# Reshaping a minibinder against a Tenacibaculum DUF1579 protein

The surface covered on this target, a DUF1579 domain-containing protein from Tenacibaculum, combined a largely hydrophobic patch of helices and loops with neighboring strands bordered by charged side chains. A 70-residue minibinder laid its second helix on the patch and its strands alongside. All structures and binding outcomes here came from computational prediction, not measurement.

Target sequence: MKNEVLHFLEKRSFILLLVFFSSLRITSQNPKKNNRNEIDKIKTHLSKKQIETRIIGHWEFKKITDSIGNSIDENEIRPNVVFNKDMSYLIIDNKRDTLDKGIWHYDNKERQLKLIYDEPKYNVPIKQLSPKLIKKLKENNRLIKSECFFWEINRVTKNELILIEHKPHNEFELKYNLRVYNKRQ

Starting binder: SEFERFLAAASAVLARIKNPERRELVIEVARQLIDRGFSVRFVPAGSRHAQLIPRDKETGAEYHLTADLR

This is the structural model for those sequences.
Amino acid sequence: MKNEVLHFLEKRSFILLLVFFSSLRITSQNPKKNNRNEIDKIKTHLSKKQIETRIIGHWEFKKITDSIGNSIDENEIRPNVVFNKDMSYLIIDNKRDTLDKGIWHYDNKERQLKLIYDEPKYNVPIKQLSPKLIKKLKENNRLIKSECFFWEINRVTKNELILIEHKPHNEFELKYNLRVYNKRQ
Amino acid sequence: SEFERFLAAASAVLARIKNPERRELVIEVARQLIDRGFSVRFVPAGSRHAQLIPRDKETGAEYHLTADLR
């Protein structure tokens, strides 16, 4: 009897803390401006040209971390990426098959890479859509674009590339993760 | 369902899309890709865009469909 009442009260307190943390996390996930300011402070000493030069290389995927660098045990895999000096890129799986290729650009204002597929066939999931939806997408190309995409840079050094990987809203963690690559030597 | 989880998780970003035709199109694309077995998320890509990102669960390969938020 006494232990059951104590256990019940402890459960309610724990649940209230979880709800409280969930509410705070949801609210804090929306102020994107604050997160961007923190990222910009980390990057303020790199010029556009320094970033573009450092991006060039063969980058092996290593891990996903939370926004402060703690490793996440998700067993998620990301392909490797090659950025070439001629502005070409390759996305390569761990079995060395080319998954995707095209042309890369760096937008210093947005601190993001723009990746343009060489061919529409590299955006494989479009073929999985119904013919009616594919037709609608083609007729409304200005609504949703399928020929290019964007990666946001957190940091790039001689040996490390870190991209921002935004999370879905309902996570209990910070509102973005970090995708970490190490340069192949 | 996985689609209902997608809608809940993507709701804040979907609400930022001003054009309702674009918002509806993102939702329908996501629904069909989830039905085909992709892991799908919809997240910001800088200040002006959001990306629908289906992922192949075996290879980790990610693909992108990009929507303006304005």

Each variant was built on and compared with the incumbent, the best design so far. Changed residues always belong to the binder, and their contact partners to the target.

## The binder's loops and strands

Asn19Lys + Tyr63Arg was predicted to be neutral. Asn19 had only grazed the target's Leu143, and lysine found no lasting partner. Tyr63 had rested on Asn123, Val124 and Pro125. Arginine kept Asn123 and Pro125 and hydrogen-bonded to the backbone of Leu99 and Tyr122, perhaps offsetting contacts lost at the binder's Ser47 and His49. The starting design remained the incumbent.

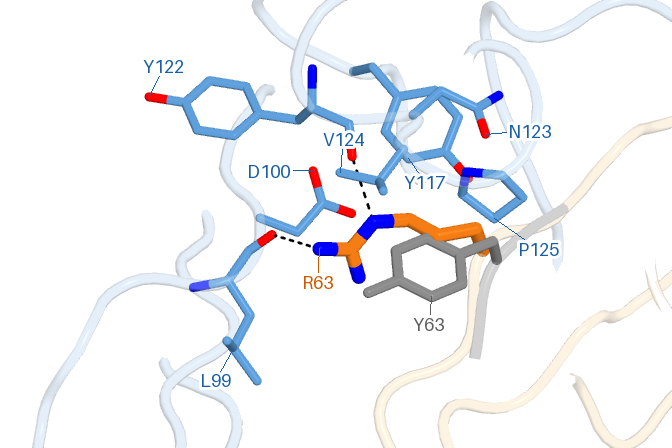
Tyr63Arg near target Tyr122, Asn123 and Pro125, with the old side chain gray, the new one orange and target residues blue. In every panel, a dashed line is a polar contact in that particular model; a bond that most other predictions lack is treated as absent in the text.

With Arg41Tyr + Arg55Asn, computed binding went down. On the first strand, Arg41 had lain against Glu165 and Pro168, close to the like charges of Arg78 and Arg179; tyrosine touched Lys167 instead. On the second, asparagine gave up Arg55's salt bridge to Glu76 and leaned on Arg78. The pose shifted, and easing the repulsion apparently did not repay what was lost.

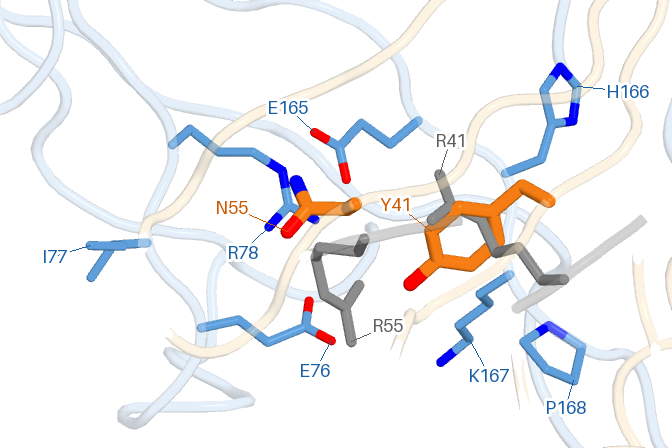
Arg41Tyr + Arg55Asn beside target Glu76, Arg78, Glu165 and Lys167.

## The second helix and the hydrophobic patch

Leu33Lys + Gly46Val was expected to hurt badly. No reliable pose emerged, so only the old contacts offered clues. Leu33 had sat on Pro125 and Leu129, a nonpolar setting ill suited to a charge. Gly46, in a loop skimming Glu110, Gln112 and Glu152, may have needed glycine's flexibility. Either change could have been responsible.

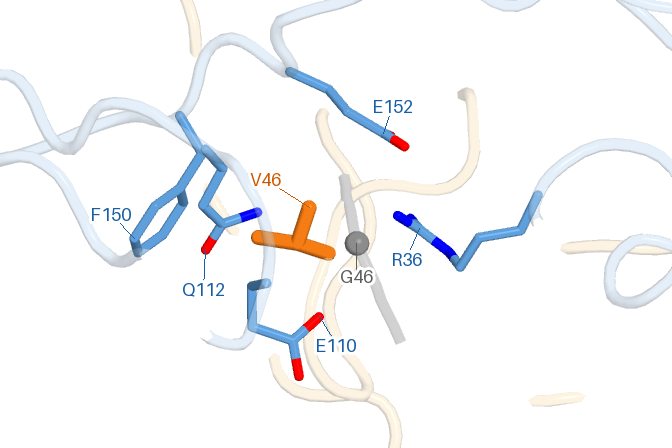
Gly46Val laid onto the earlier pose, near target Glu110, Gln112 and Glu152.

Predicted binding was far weaker for Leu25Phe + Pro54Asn, which could not be placed with confidence. Leu25 had nestled among Lys136, Leu137, Leu143 and Ile144, where a rigid ring might not fit. Replacing Pro54 also removed a nonpolar partner for the target's Pro125.

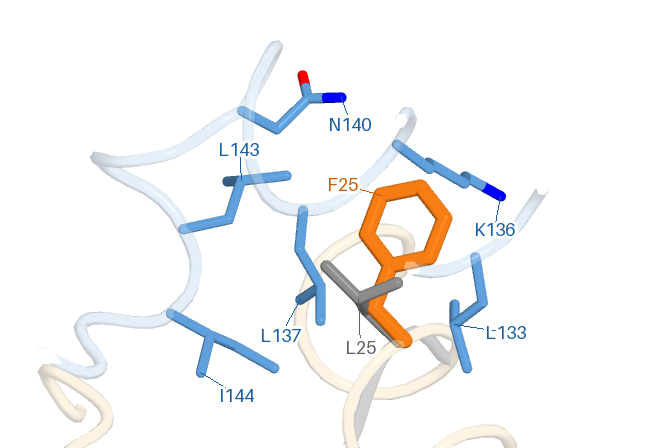
Leu25Phe laid onto the earlier pose, among target Lys136, Leu137, Leu143 and Ile144.

Gln32Leu + Arg41Leu was predicted to be harmful. Gln32 had hydrogen-bonded to both the backbone and side chain of Ser130. Leucine kept Leu133 and added Leu129, but its side chain could form no such bonds. Leu41 retained only Pro168, and the pose moved. Extra hydrophobicity seemed a poor trade for these polar side chains.

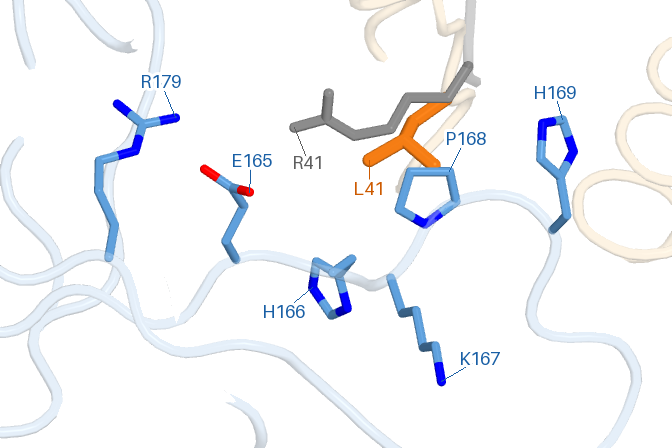
Arg41Leu near target Glu165, Pro168 and Arg179.

## The polar margins and the strand face

Asn19His + Arg48Lys left computed binding essentially unchanged. These loop positions had merely brushed Leu143 and Asp107, respectively, and neither replacement held a contact. The binder's Ser47 lost its hydrogen bonds to Glu110 at no evident cost. The incumbent stayed.

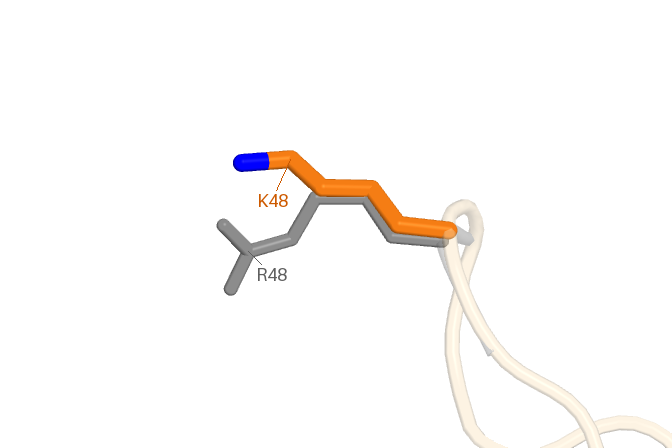
Arg48Lys, with the old binder laid onto the new pose and no target residue close enough to draw.

Although conservative, Val29Leu + Arg41Lys was predicted to be deleterious. Leu29, in the second helix, touched the same Leu129, Leu133 and Leu137 as valine, while Lys41 kept Pro168 and formed a salt bridge with Glu165. Those contacts did not explain the decline. Elsewhere, the binder's Pro54 left Pro125 and its Leu65 left Ile126, hinting that the larger leucine disturbed nearby packing.

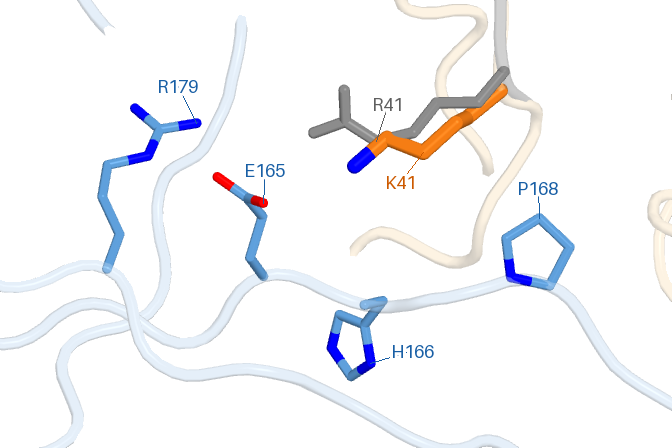
Arg41Lys near target Glu165, Pro168 and Arg179.

For Glu62Val + His64Tyr, predicted binding was stronger, and this variant became the incumbent. In the loop before the third strand, valine gave up salt bridges to Arg78 and Arg179 and hardly touched Tyr122, but escaped the like charge of Glu165. Tyr64 stayed on Phe149, a suitable aromatic partner, without the earlier backbone hydrogen bonds to Tyr117 and Asn123. The binder's Asp68 gained a backbone pairing with Leu143, and its Arg41 and Arg55 moved clear of Arg179 and Arg78, respectively. Less repulsion and better strand pairing may have outweighed the losses, though neither change could be credited alone.

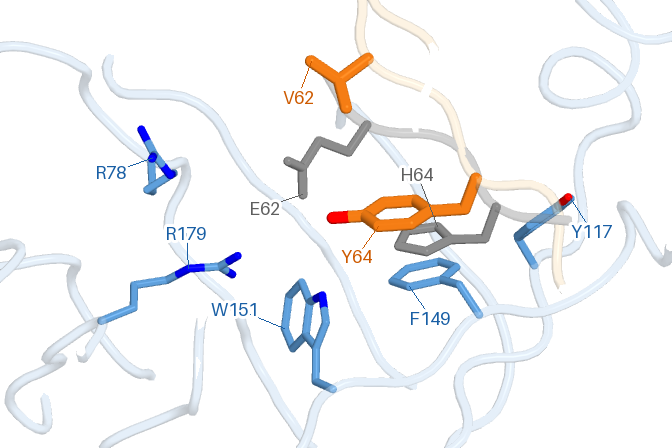
Glu62Val + His64Tyr near target Arg78, Tyr117, Phe149 and Arg179.

Gln51Met + Arg70Thr was expected to hurt. On the second strand, Gln51 had both lain against Phe150 and hydrogen-bonded to its backbone. Methionine lacked the amide for this and met Pro168 in a different pose. Thr70, at the binder's end, removed a like charge near Arg142 but found no partner. Losing the glutamine anchor was the likelier cause.

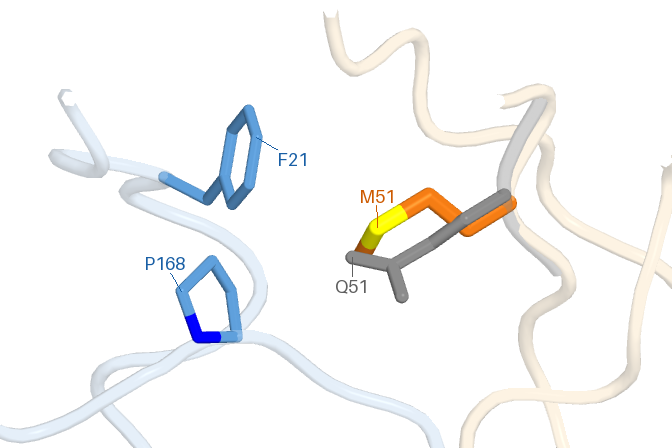
Gln51Met near target Phe21 and Pro168, with the old binder laid onto the new pose.

## Where the helices and strands met the target

Computed binding dropped sharply with Leu33Tyr + Ala45Arg. Tyr33 still reached Pro125 and Leu129, adding Gln128 and a hydrogen bond to Pro125's backbone, but the binder sat differently. On the first strand, Ala45 had fitted against Phe150 with its backbone bonded to Gln112; arginine lay on Pro168 instead. Either larger side chain may have been incompatible with the old fit.

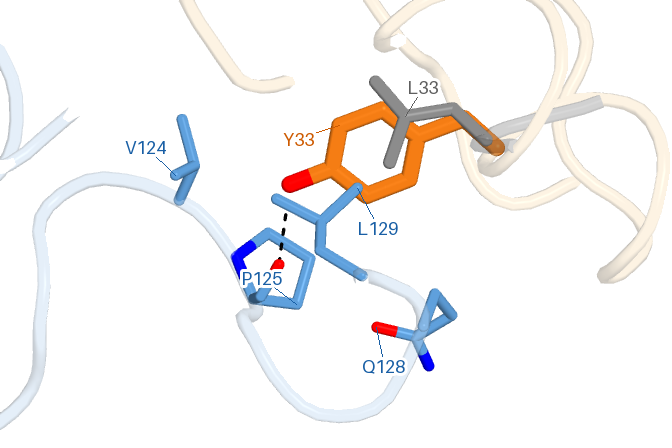
Leu33Tyr near target Pro125, Gln128 and Leu129, with the old binder laid onto the new pose.

Ala12Arg + Asp68Trp gave weaker predicted binding. Ala12, in the first helix, had scarcely reached Phe172, and arginine made no stable contact. On the third strand, Asp68 had provided a salt bridge to Arg142 and the backbone pairing with Leu143. Tryptophan lost these and touched Leu9 in a shifted pose, suggesting that a small acid suited this spot better.

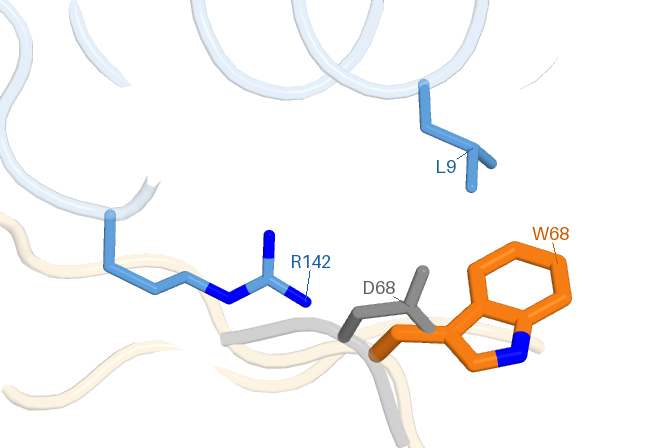
Asp68Trp near target Leu9 and Arg142, with the old binder laid onto the new pose.

Ala9His + Val29Phe was predicted to be strongly deleterious, and its placement was uncertain. Ala9 had sat against Pro168 and His169, and Val29 against Leu129, Leu133 and Leu137. Both sites may have lacked room for a ring, which at position 29 would agree with the earlier leucine variant.

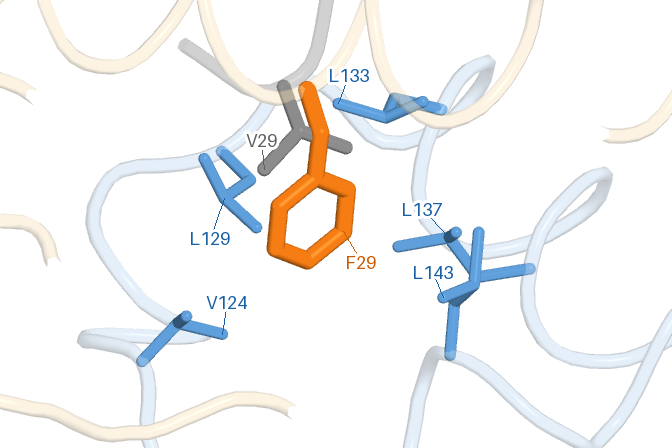
Val29Phe among target Leu129, Leu133 and Leu137.

Computed binding fell with Ser11Asn + Arg36Met. Asparagine lost the contact that Ser11 had made from the first helix to Phe172. In the second helix, methionine exchanged Arg36's hydrogen bond to Gln128 for packing on Gln128 and Leu129. The binder's Phe38 and Pro54 also lost contacts, so this rim may have preferred a polar side chain.

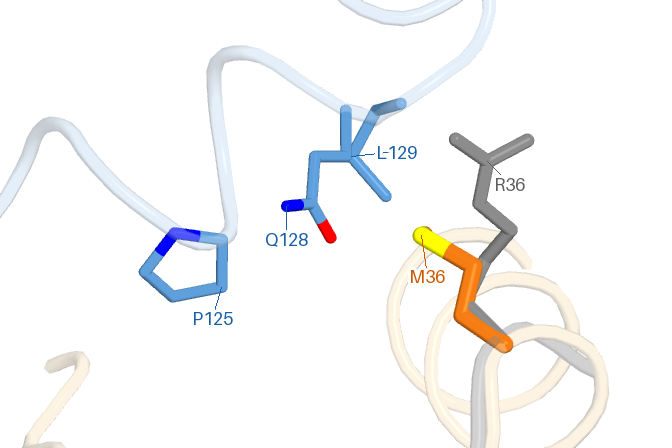
Arg36Met near target Pro125, Gln128 and Leu129, with the old binder laid onto the new pose.

Ala8Tyr + Leu25Val was predicted to be beneficial and took over as the incumbent. Ala8, in the first helix, had barely reached His169 and Asn170, whereas tyrosine rested on Asn170. The smaller Val25 kept Lys136 and Leu143 but released Asn140. The pose shifted, shedding some second-helix packing while the binder's Glu21 gained a salt bridge to Lys136 and contact with Leu143. Valine may have let the helix reseat, but tyrosine's added reach could equally have mattered.

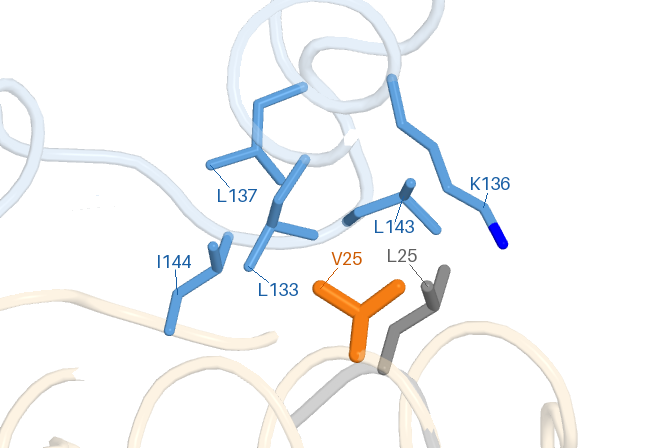
Leu25Val near target Lys136, Leu143 and Ile144, with the old binder laid onto the new pose.

## The acidic residues beside the strands

Arg48Leu + Arg55Leu was predicted to be harmful. In this incumbent, Arg48 formed salt bridges with Asp107 and Glu110, and Arg55 with Glu76. Leu48 had no steady partner, Leu55 merely lay against Glu76, and the binder adopted another pose. Lost charge pairing was a plausible cause, consistent with the earlier asparagine at position 55.

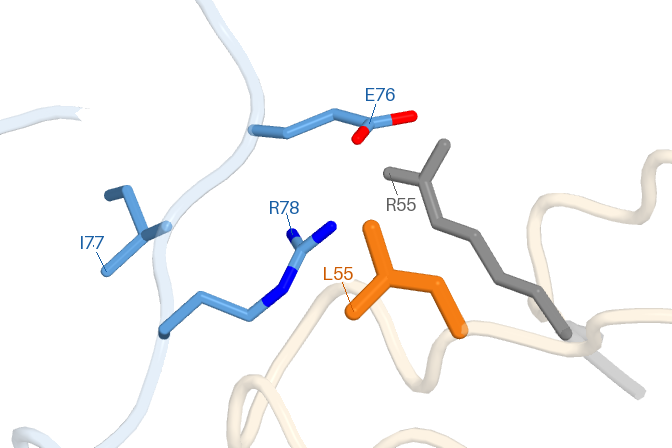
Arg55Leu beside target Glu76, Ile77 and Arg78.

## What the target asked of a binder

The best design carried Ala8Tyr + Leu25Val + Glu62Val + His64Tyr. Its predicted binding was far stronger than that of the start, with a confidently modelled interface.

Final binder: SEFERFLYAASAVLARIKNPERREVVIEVARQLIDRGFSVRFVPAGSRHAQLIPRDKETGAVYYLTADLR

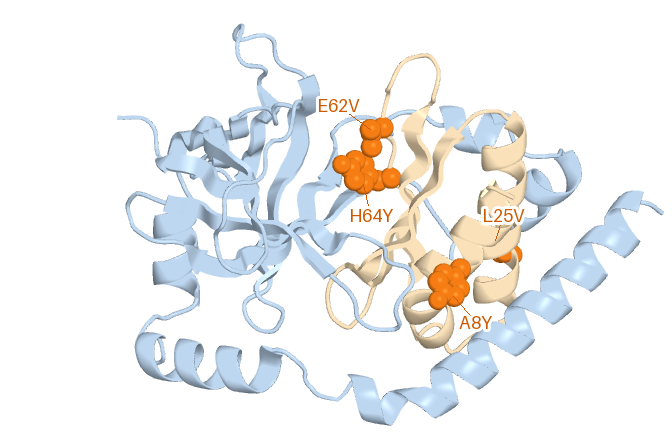
The final complex, with the target pale blue, the binder pale orange and side chains that differ from the start as orange spheres.

Because changes came in pairs, preferences at single positions remained inferences. On the target's hydrophobic patch, from Pro125 to Ile144, the predictions favored compact aliphatic side chains: the binder's Val25, Val29 and Leu33. Around them they favored hydrogen-bonding residues, with Gln32 facing the target's Ser130 and Arg36 near its Gln128.

At the target's Phe149 and Phe150, the predictions favored keeping the binder's small Ala45 and polar Gln51, and adding Tyr64 together with an uncharged Val62. The binder's Leu65 and Thr66, never varied, supplied further packing and backbone pairing. Near the target's Pro168 and Asn170, the favored binder residues were Ala9, Arg41 and Tyr8. Positive charge at binder positions 48 and 55 suited the target's Asp107, Glu110 and Glu76, while positions 19 and 63 tolerated the replacements tried.

The predictions disfavored variants with aromatic rings at binder positions 25, 29 or 33, a charge at 33, or bulk at 9, 45 or 46. They also disfavored trading the polar side chains at 32, 36, 51, 55 and 68 for hydrophobic ones.